Researcher: The target is a putative pterin-4-alpha-carbinolamine dehydratase from Bacteroidota: MKKLSEQEIESQLAKLDGWDYANGAIETSFEFKDFKETFSVMTRIAFECEAQGHHPDWSNVYNSLHIRLNTHDVGGLTEKDFKLAHSIEAIIESE

The starting minibinder is: GNIKEEVKGMKLTKKDLEDAIKQADDMPDFQKLLQLPIDLLEETGEKEISLDDAEKHFGDKFPADFLAHMFYMVMELLEEQ

Backbone model:
Amino acid sequence: MKKLSEQEIESQLAKLDGWDYANGAIETSFEFKDFKETFSVMTRIAFECEAQGHHPDWSNVYNSLHIRLNTHDVGGLTEKDFKLAHSIEAIIESE
Amino acid sequence: GNIKEEVKGMKLTKKDLEDAIKQADDMPDFQKLLQLPIDLLEETGEKEISLDDAEKHFGDKFPADFLAHMFYMVMELLEEQ
């Protein structure tokens, strides 16, 4: 598992819509209709995180979900961060 | 509301979790999620699980906020019986 260079990050970000890059991490927020929908989506994401063995720093307030991804072991971003980001986007899009 | 305060001190038995699963027909991923604490109670022989227990056993895979919401959702489903 290798820390991505700035050029590699730029390439990966070009394929990922709506995520901000800063301070060695990528992050975004999602808004949902209500608590039940938000929790349903969080549950689906949680199972995907377990399956990939990679977990975000995330927080939820009612219908808002904030997600921050990095790989602490390398102090930056790896392929795992972008793989999970795309999976999260796919889960959100299927709603 | 503060979800953690709403479920503070709450303990769930295997029967509570099974009853919540029966009420969650429209939430199949949540039914799958609730099987985790059921399996833990069966493996350990314990009769109930607290939020602290869940954080101890599942906290490396699920954030504490998420686990608190799980308890809150169970509480809501059981009140609808």
């Amino acid at each position: 598992m290798k820390k991505l260079s700035e050029q590699e990050i730029e390439s990966q970000l070009a394929k990922l819509d709506g995520w901000d890059y800063a301070n060695g991490a990528i992050e975004t927020s999602f808004e949902f209709k209500d608590f039940k929908e938000t929790f349903s989506v969080m549950t689906r994401i949680a199972f995907e995180c377990e399956a990939q063995g990679h977990h975000p720093d995330w927080s939820n307030v009612y219908n808002s979900l904030h997600i921050r991804l990095n790989t602490h072991d390398v102090g930056g971003l790896t392929e795992k961060d972008f793989k999970l980001a795309h999976s999260i986007e796919a889960i959100i899009e299927s709603e | 509301g503060n979800i953690k305060e709403e479920v503070k001190g709450m303990k769930l038995t295997k029967k509570d979790l099974e009853d919540a699963i029966k009420q969650a027909d429209d939430m199949p991923d949540f039914q799958k999620l609730l099987q985790l604490p059921i399996d833990l109670l069966e493996e350990t022989g314990e009769k109930e699980i607290s939020l602290d227990d869940a954080e101890k056993h599942f906290g490396d895979k699920f954030p504490a906020d998420f686990l608190a919401h799980m308890f809150y959702m169970v509480m809501e489903l059981l009140e609808e019986q």

Modeller: All structures and binding outcomes here are computed rather than measured.

Researcher: Does M27G/P63V strengthen the binder's hold on the target?

Modeller: No, predicted binding gets far weaker. Binder loop residues M27 and P63 originally rest against target K36 and W58, and the variant cannot be placed reliably. Losing methionine's side chain and proline's rigidity may loosen both loops.

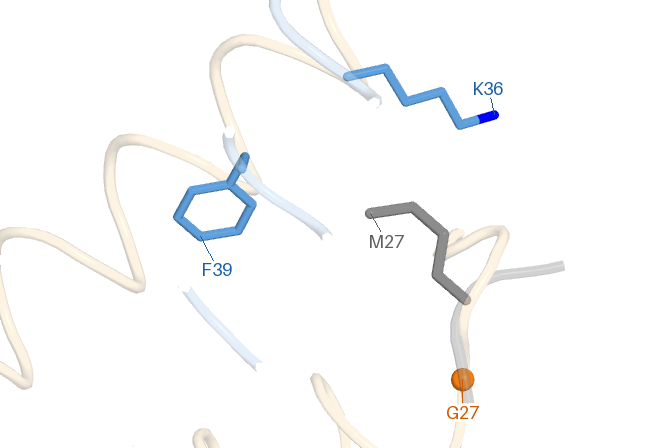
M27G near target K36 and F39, overlaid on the earlier pose, with the old side chain gray, the new residue orange and the target blue. Dashes in these pictures mark polar contacts in a single prediction; a bond that most other predictions lack is treated as absent in the text.

Researcher: Is L33M/F66R a gain, a loss or neutral?

Modeller: A large predicted loss, with no dependable pose. In the parent sequence, L33 contacts target T43 and F47, while F66 covers target F39, M42, T43 and A46. That largely nonpolar patch probably accommodates a charged arginine poorly.

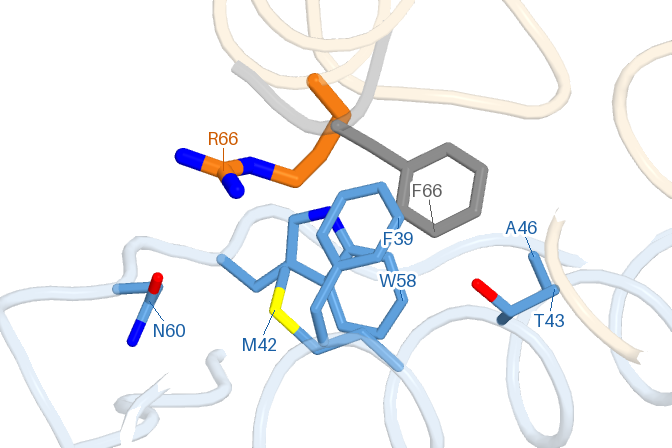
F66R among target F39, M42, T43, A46 and W58.

Researcher: Tighter or looser after F30V/D65N?

Modeller: Much tighter in the prediction, so this becomes the parent sequence. V30 still meets target F39, and neither residue at binder position 65 makes steady contact. Binder L33 now reaches target F39 and P63 reaches target H55 and P56, though D26 loses its salt bridge to target K36. The smaller valine may let its neighbours settle closer, but the mutations' effects aren't separated.

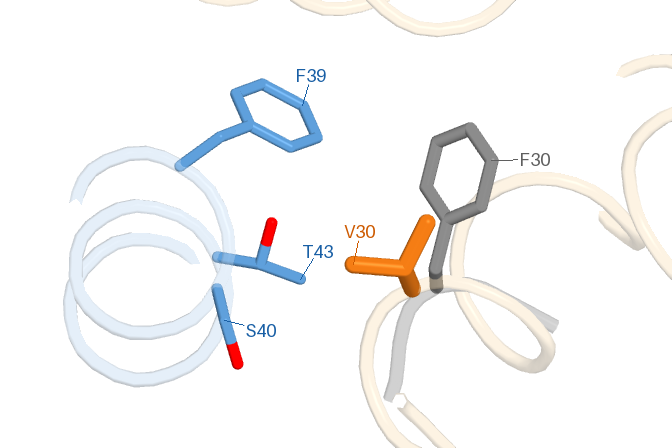
F30V beside target F39, S40 and T43.

Researcher: Is binding worse or better with V30F/K61Q?

Modeller: Far worse, as modelled. Q61 keeps lysine's contacts with target E50 and H55. F30 touches target F39, but binder L33 and M70 lose that ring, and M73 loses target K36. D26's salt bridge returns, suggesting that bulk at 30 restores the earlier fit.

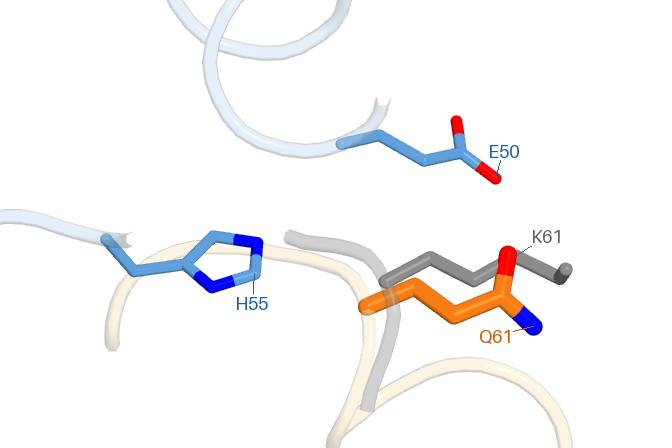
K61Q beside target E50 and H55.

Researcher: Does K32Q/D60Q strengthen binding?

Modeller: No, predicted binding stays roughly level, and the parent sequence stands. Q32 lies against target F47 as lysine did, and binder position 60 still only grazes target H55. Neither charge appears essential.

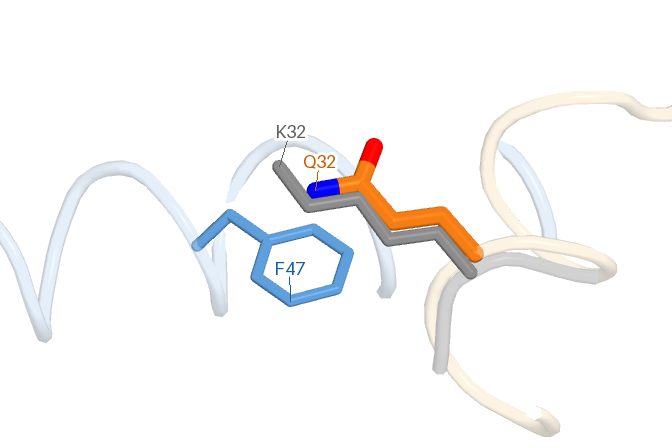
K32Q beside target F47.

Researcher: How would you label V30F/F62Y: gain, loss or neutral?

Modeller: A large computed loss, leaving no trustworthy pose. Binder F62 normally sits against target A46 and F47. An added hydroxyl may fit badly there, although renewed bulk at binder position 30 could also account for it.

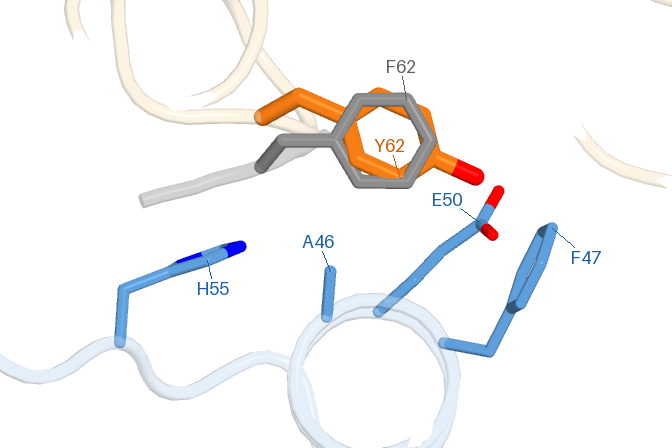
F62Y overlaid on the earlier pose near target A46, F47, E50 and H55.

Researcher: Tighter or looser with V30E/L33Y?

Modeller: Predicted to be far looser, with placement uncertain. Binder V30 and L33, in helix 3, together cover target F39, T43 and F47. Glutamate could bury a charge there, and tyrosine could crowd the site.

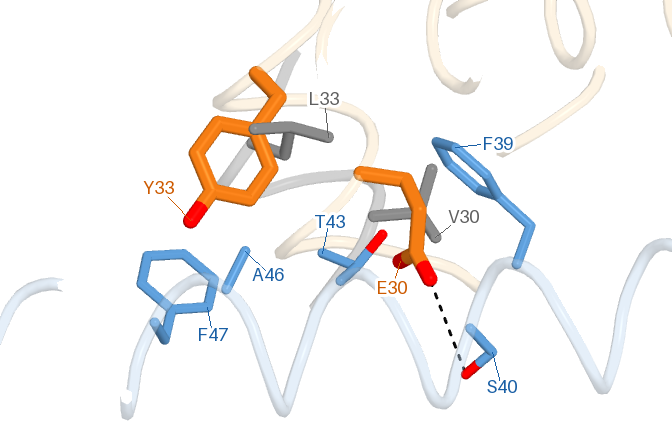
V30E/L33Y facing target F39, T43 and F47.

Researcher: Worse or better with H69Q/M70I?

Modeller: Worse, by prediction. Binder H69, in helix 5, contacts target F35, F39, M42 and N60, whereas glutamine merely brushes the latter three. I70 still meets target F39, so reduced packing at 69 seems the likelier cause.

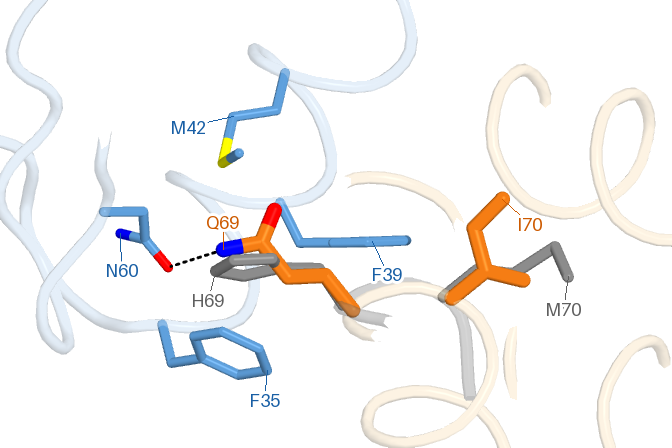
H69Q/M70I near target F35, F39, M42 and N60.

Researcher: Does K32Y/F66Y strengthen the hold?

Modeller: No, modelled binding is much weaker, and no clear pose emerges. Binder K32 normally meets target F47, while F66 nestles among target F39, M42, T43, A46 and W58. That pocket may not accept even an extra hydroxyl, though K32Y could contribute.

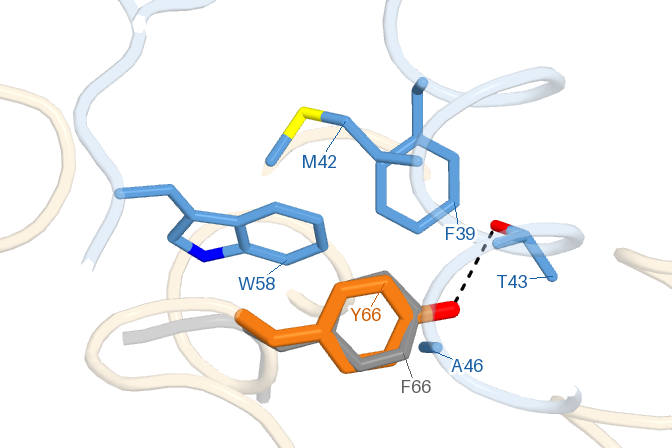
F66Y among target F39, M42, T43, A46 and W58.

Researcher: Gain, loss or neutral for L33D/E80Y?

Modeller: A large predicted loss, without a reliable pose. Aspartate puts charge where binder L33 covers target F39, T43 and F47. Tyrosine also cannot form binder E80's salt bridge with target K36. Either could matter.

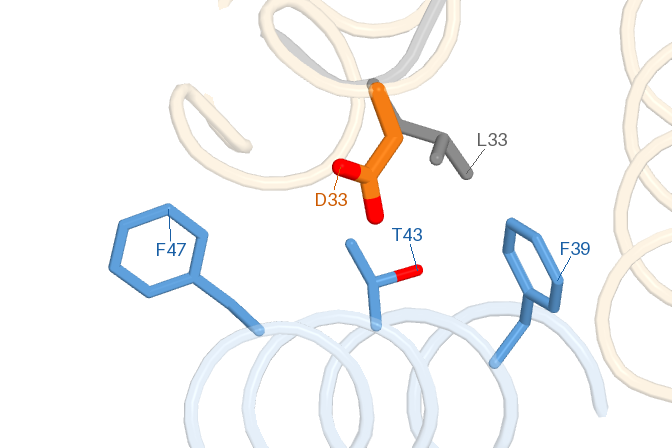
L33D facing target F39, T43 and F47.

Researcher: Tighter or looser after P63M/F66N?

Modeller: Looser, as computed. Binder P63 touches target A46, H55, P56 and W58, but methionine keeps only A46. N66 retains only target W58, and binder K61 loses its backbone hydrogen bond to target H55. The loop probably loses its shape while small, polar asparagine underfills the pocket.

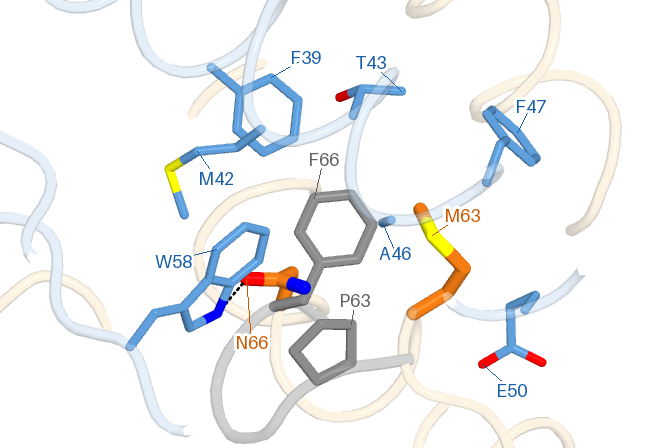
P63M/F66N near target F39, M42, A46 and W58.

Researcher: Is Y72L/L77R worse or better?

Modeller: Predicted binding is worse. Binder Y72 leans on target F35, which leucine seems too short to reach, and R77 loses leucine's faint contact with target K36. That lysine also parts from binder M73 and E80, pairing with D26 instead.

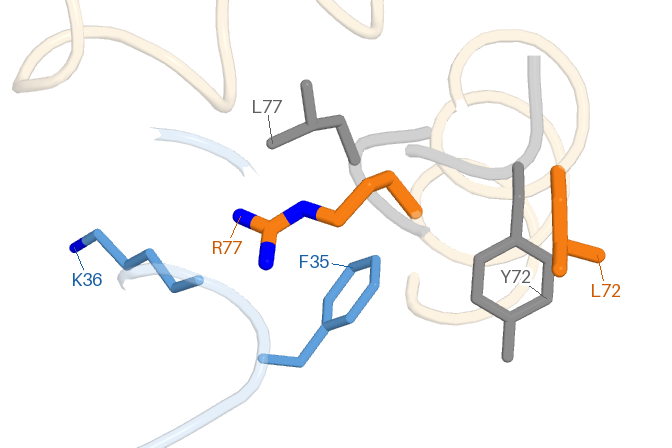
Y72L/L77R near target F35 and K36.

Researcher: Does M70W/L77E strengthen binding?

Modeller: No, it is expected to be far weaker. E77 gains a salt bridge to target K36, but W70 only skims target F39, where methionine sits snugly. A rigid, bulky ring may fit less well than a flexible chain, though these contacts don't fully explain so large a drop.

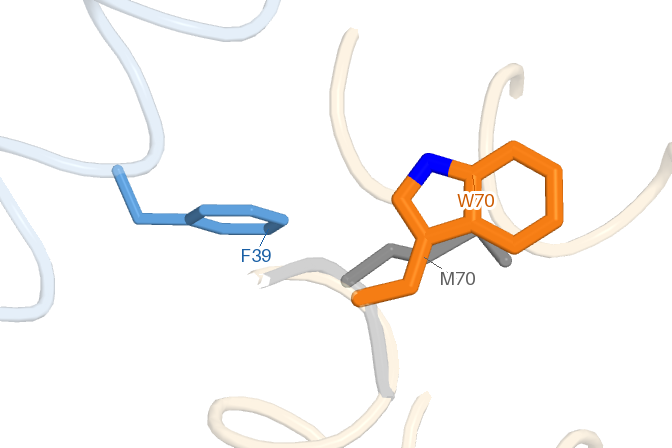
M70W beside target F39.

Researcher: Is M27Y/H69L a gain, a loss or neutral?

Modeller: A predicted gain, and it becomes the parent sequence. Y27 keeps methionine's contacts with target K36 and S40. L69 gives up target N60 but retains F35, F39 and M42. Leucine plausibly suits those nonpolar neighbours better than histidine, although this round cannot credit either mutation alone.

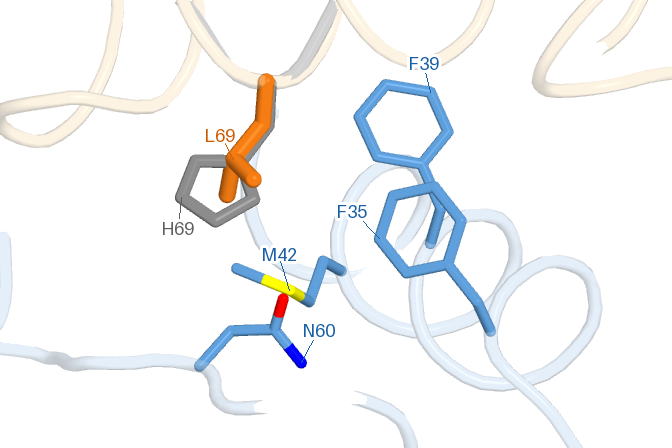
H69L near target F35, F39, M42 and N60.

Researcher: Tighter or looser with V30F/F62Q?

Modeller: Much looser in the model. Q62 loses target F47 and scarcely reaches A46. Binder K61 separates from target E50, and P63 from target A46. F30 keeps target F39 but not S40. A polar residue at 62 probably unseats the loop, and bulk at 30 may add to that.

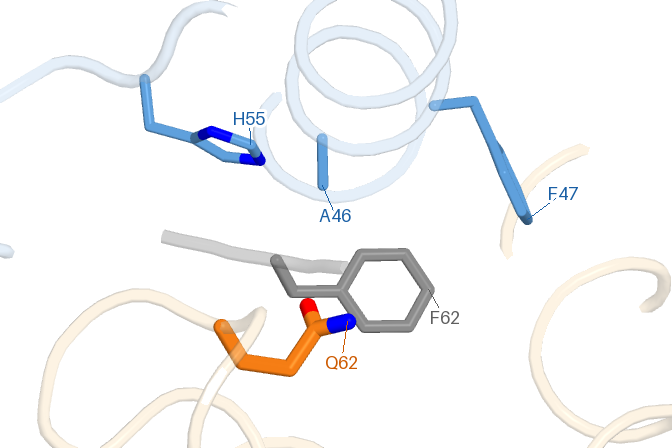
F62Q near target A46, F47 and H55.

Researcher: Worse or better after K61S/F62S?

Modeller: Worse, as predicted. Neither serine makes lasting contact, so the salt bridge to target E50, the hydrogen bond to H55 and the packing against A46 and F47 disappear. Binder P63 also loses target A46, C49 and H55. Serines appear too small to anchor this stretch.

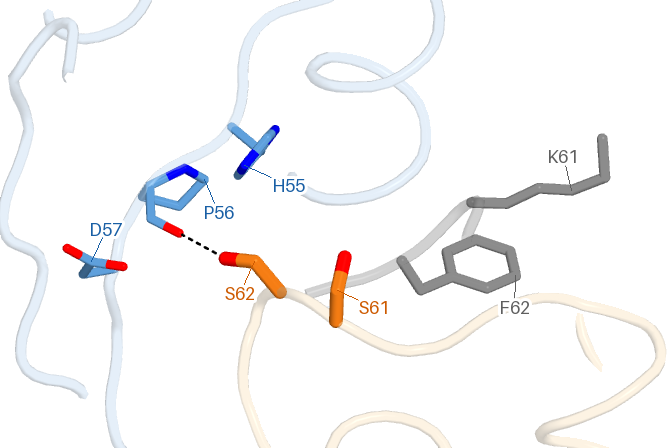
K61S/F62S near target H55, P56 and D57, with the old binder overlaid on the new pose.

Researcher: Does Y27N/E80D strengthen the hold?

Modeller: No, computed binding is far weaker. N27 leaves target K36 and only grazes S40, while D80 loses the salt bridge to target K36. Binder V30 and M70 also lose target S40 and F39, respectively. Both replacements are shorter, so reach probably matters here.

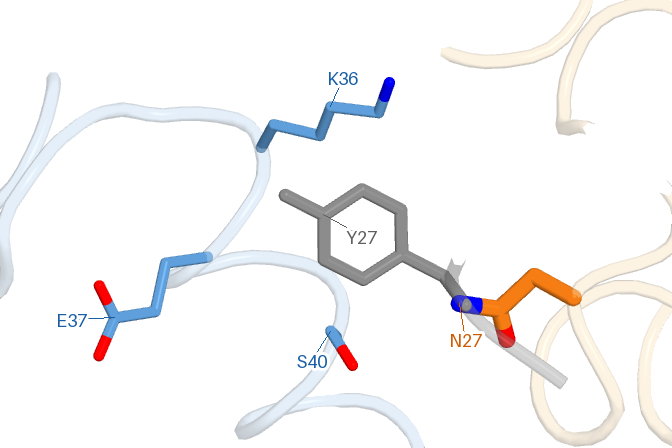
Y27N near target K36, E37 and S40.

Researcher: Gain, loss or neutral for D60M/F66N?

Modeller: A large predicted loss. N66 keeps target W58 but loses F39, M42, T43 and A46. Binder K61's salt bridge and M70's contact with target F39 also go. Binder D60 hardly touches the target to begin with, so the emptied pocket is the likelier cause.

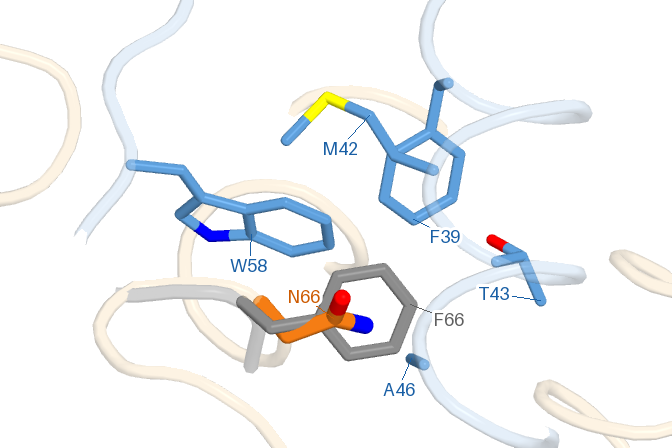
F66N among target F39, M42, T43, A46 and W58.

Researcher: Which design is best overall?

Modeller: The one carrying M27Y/F30V/D65N/H69L, predicted to bind far better than the start: GNIKEEVKGMKLTKKDLEDAIKQADDYPDVQKLLQLPIDLLEETGEKEISLDDAEKHFGDKFPANFLALMFYMVMELLEEQ

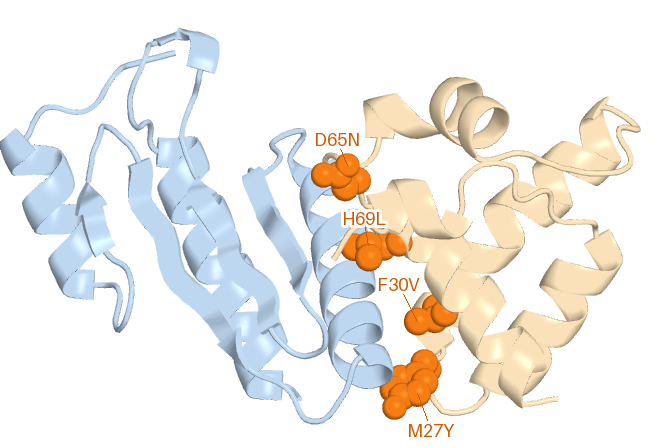
The final complex, with the target pale blue, the binder pale orange and side chains that differ from the start as orange spheres.

Researcher: What does this target want from a binder?

Modeller: The predictions favor closely fitted nonpolar side chains along target F35, F39, M42, T43, A46 and F47, extending to W58. On the binder, that means phenylalanine at 62 and 66, proline at 63, compact valine at 30, leucine at 33 and 69, flexible methionine at 70 and 73, and tyrosine at 72. Around the edge, they favor a large side chain such as Y27, and salt bridges from binder D29, K61 and E80 to target R44, E50 and K36, respectively.

They disfavor charge at binder positions 30, 33 and 66, large rings at 30 and 70, more polar replacements at 62 and 66, and shorter side chains at 27, 61 and 80. Since every round pairs two mutations, these preferences at single positions remain inferences.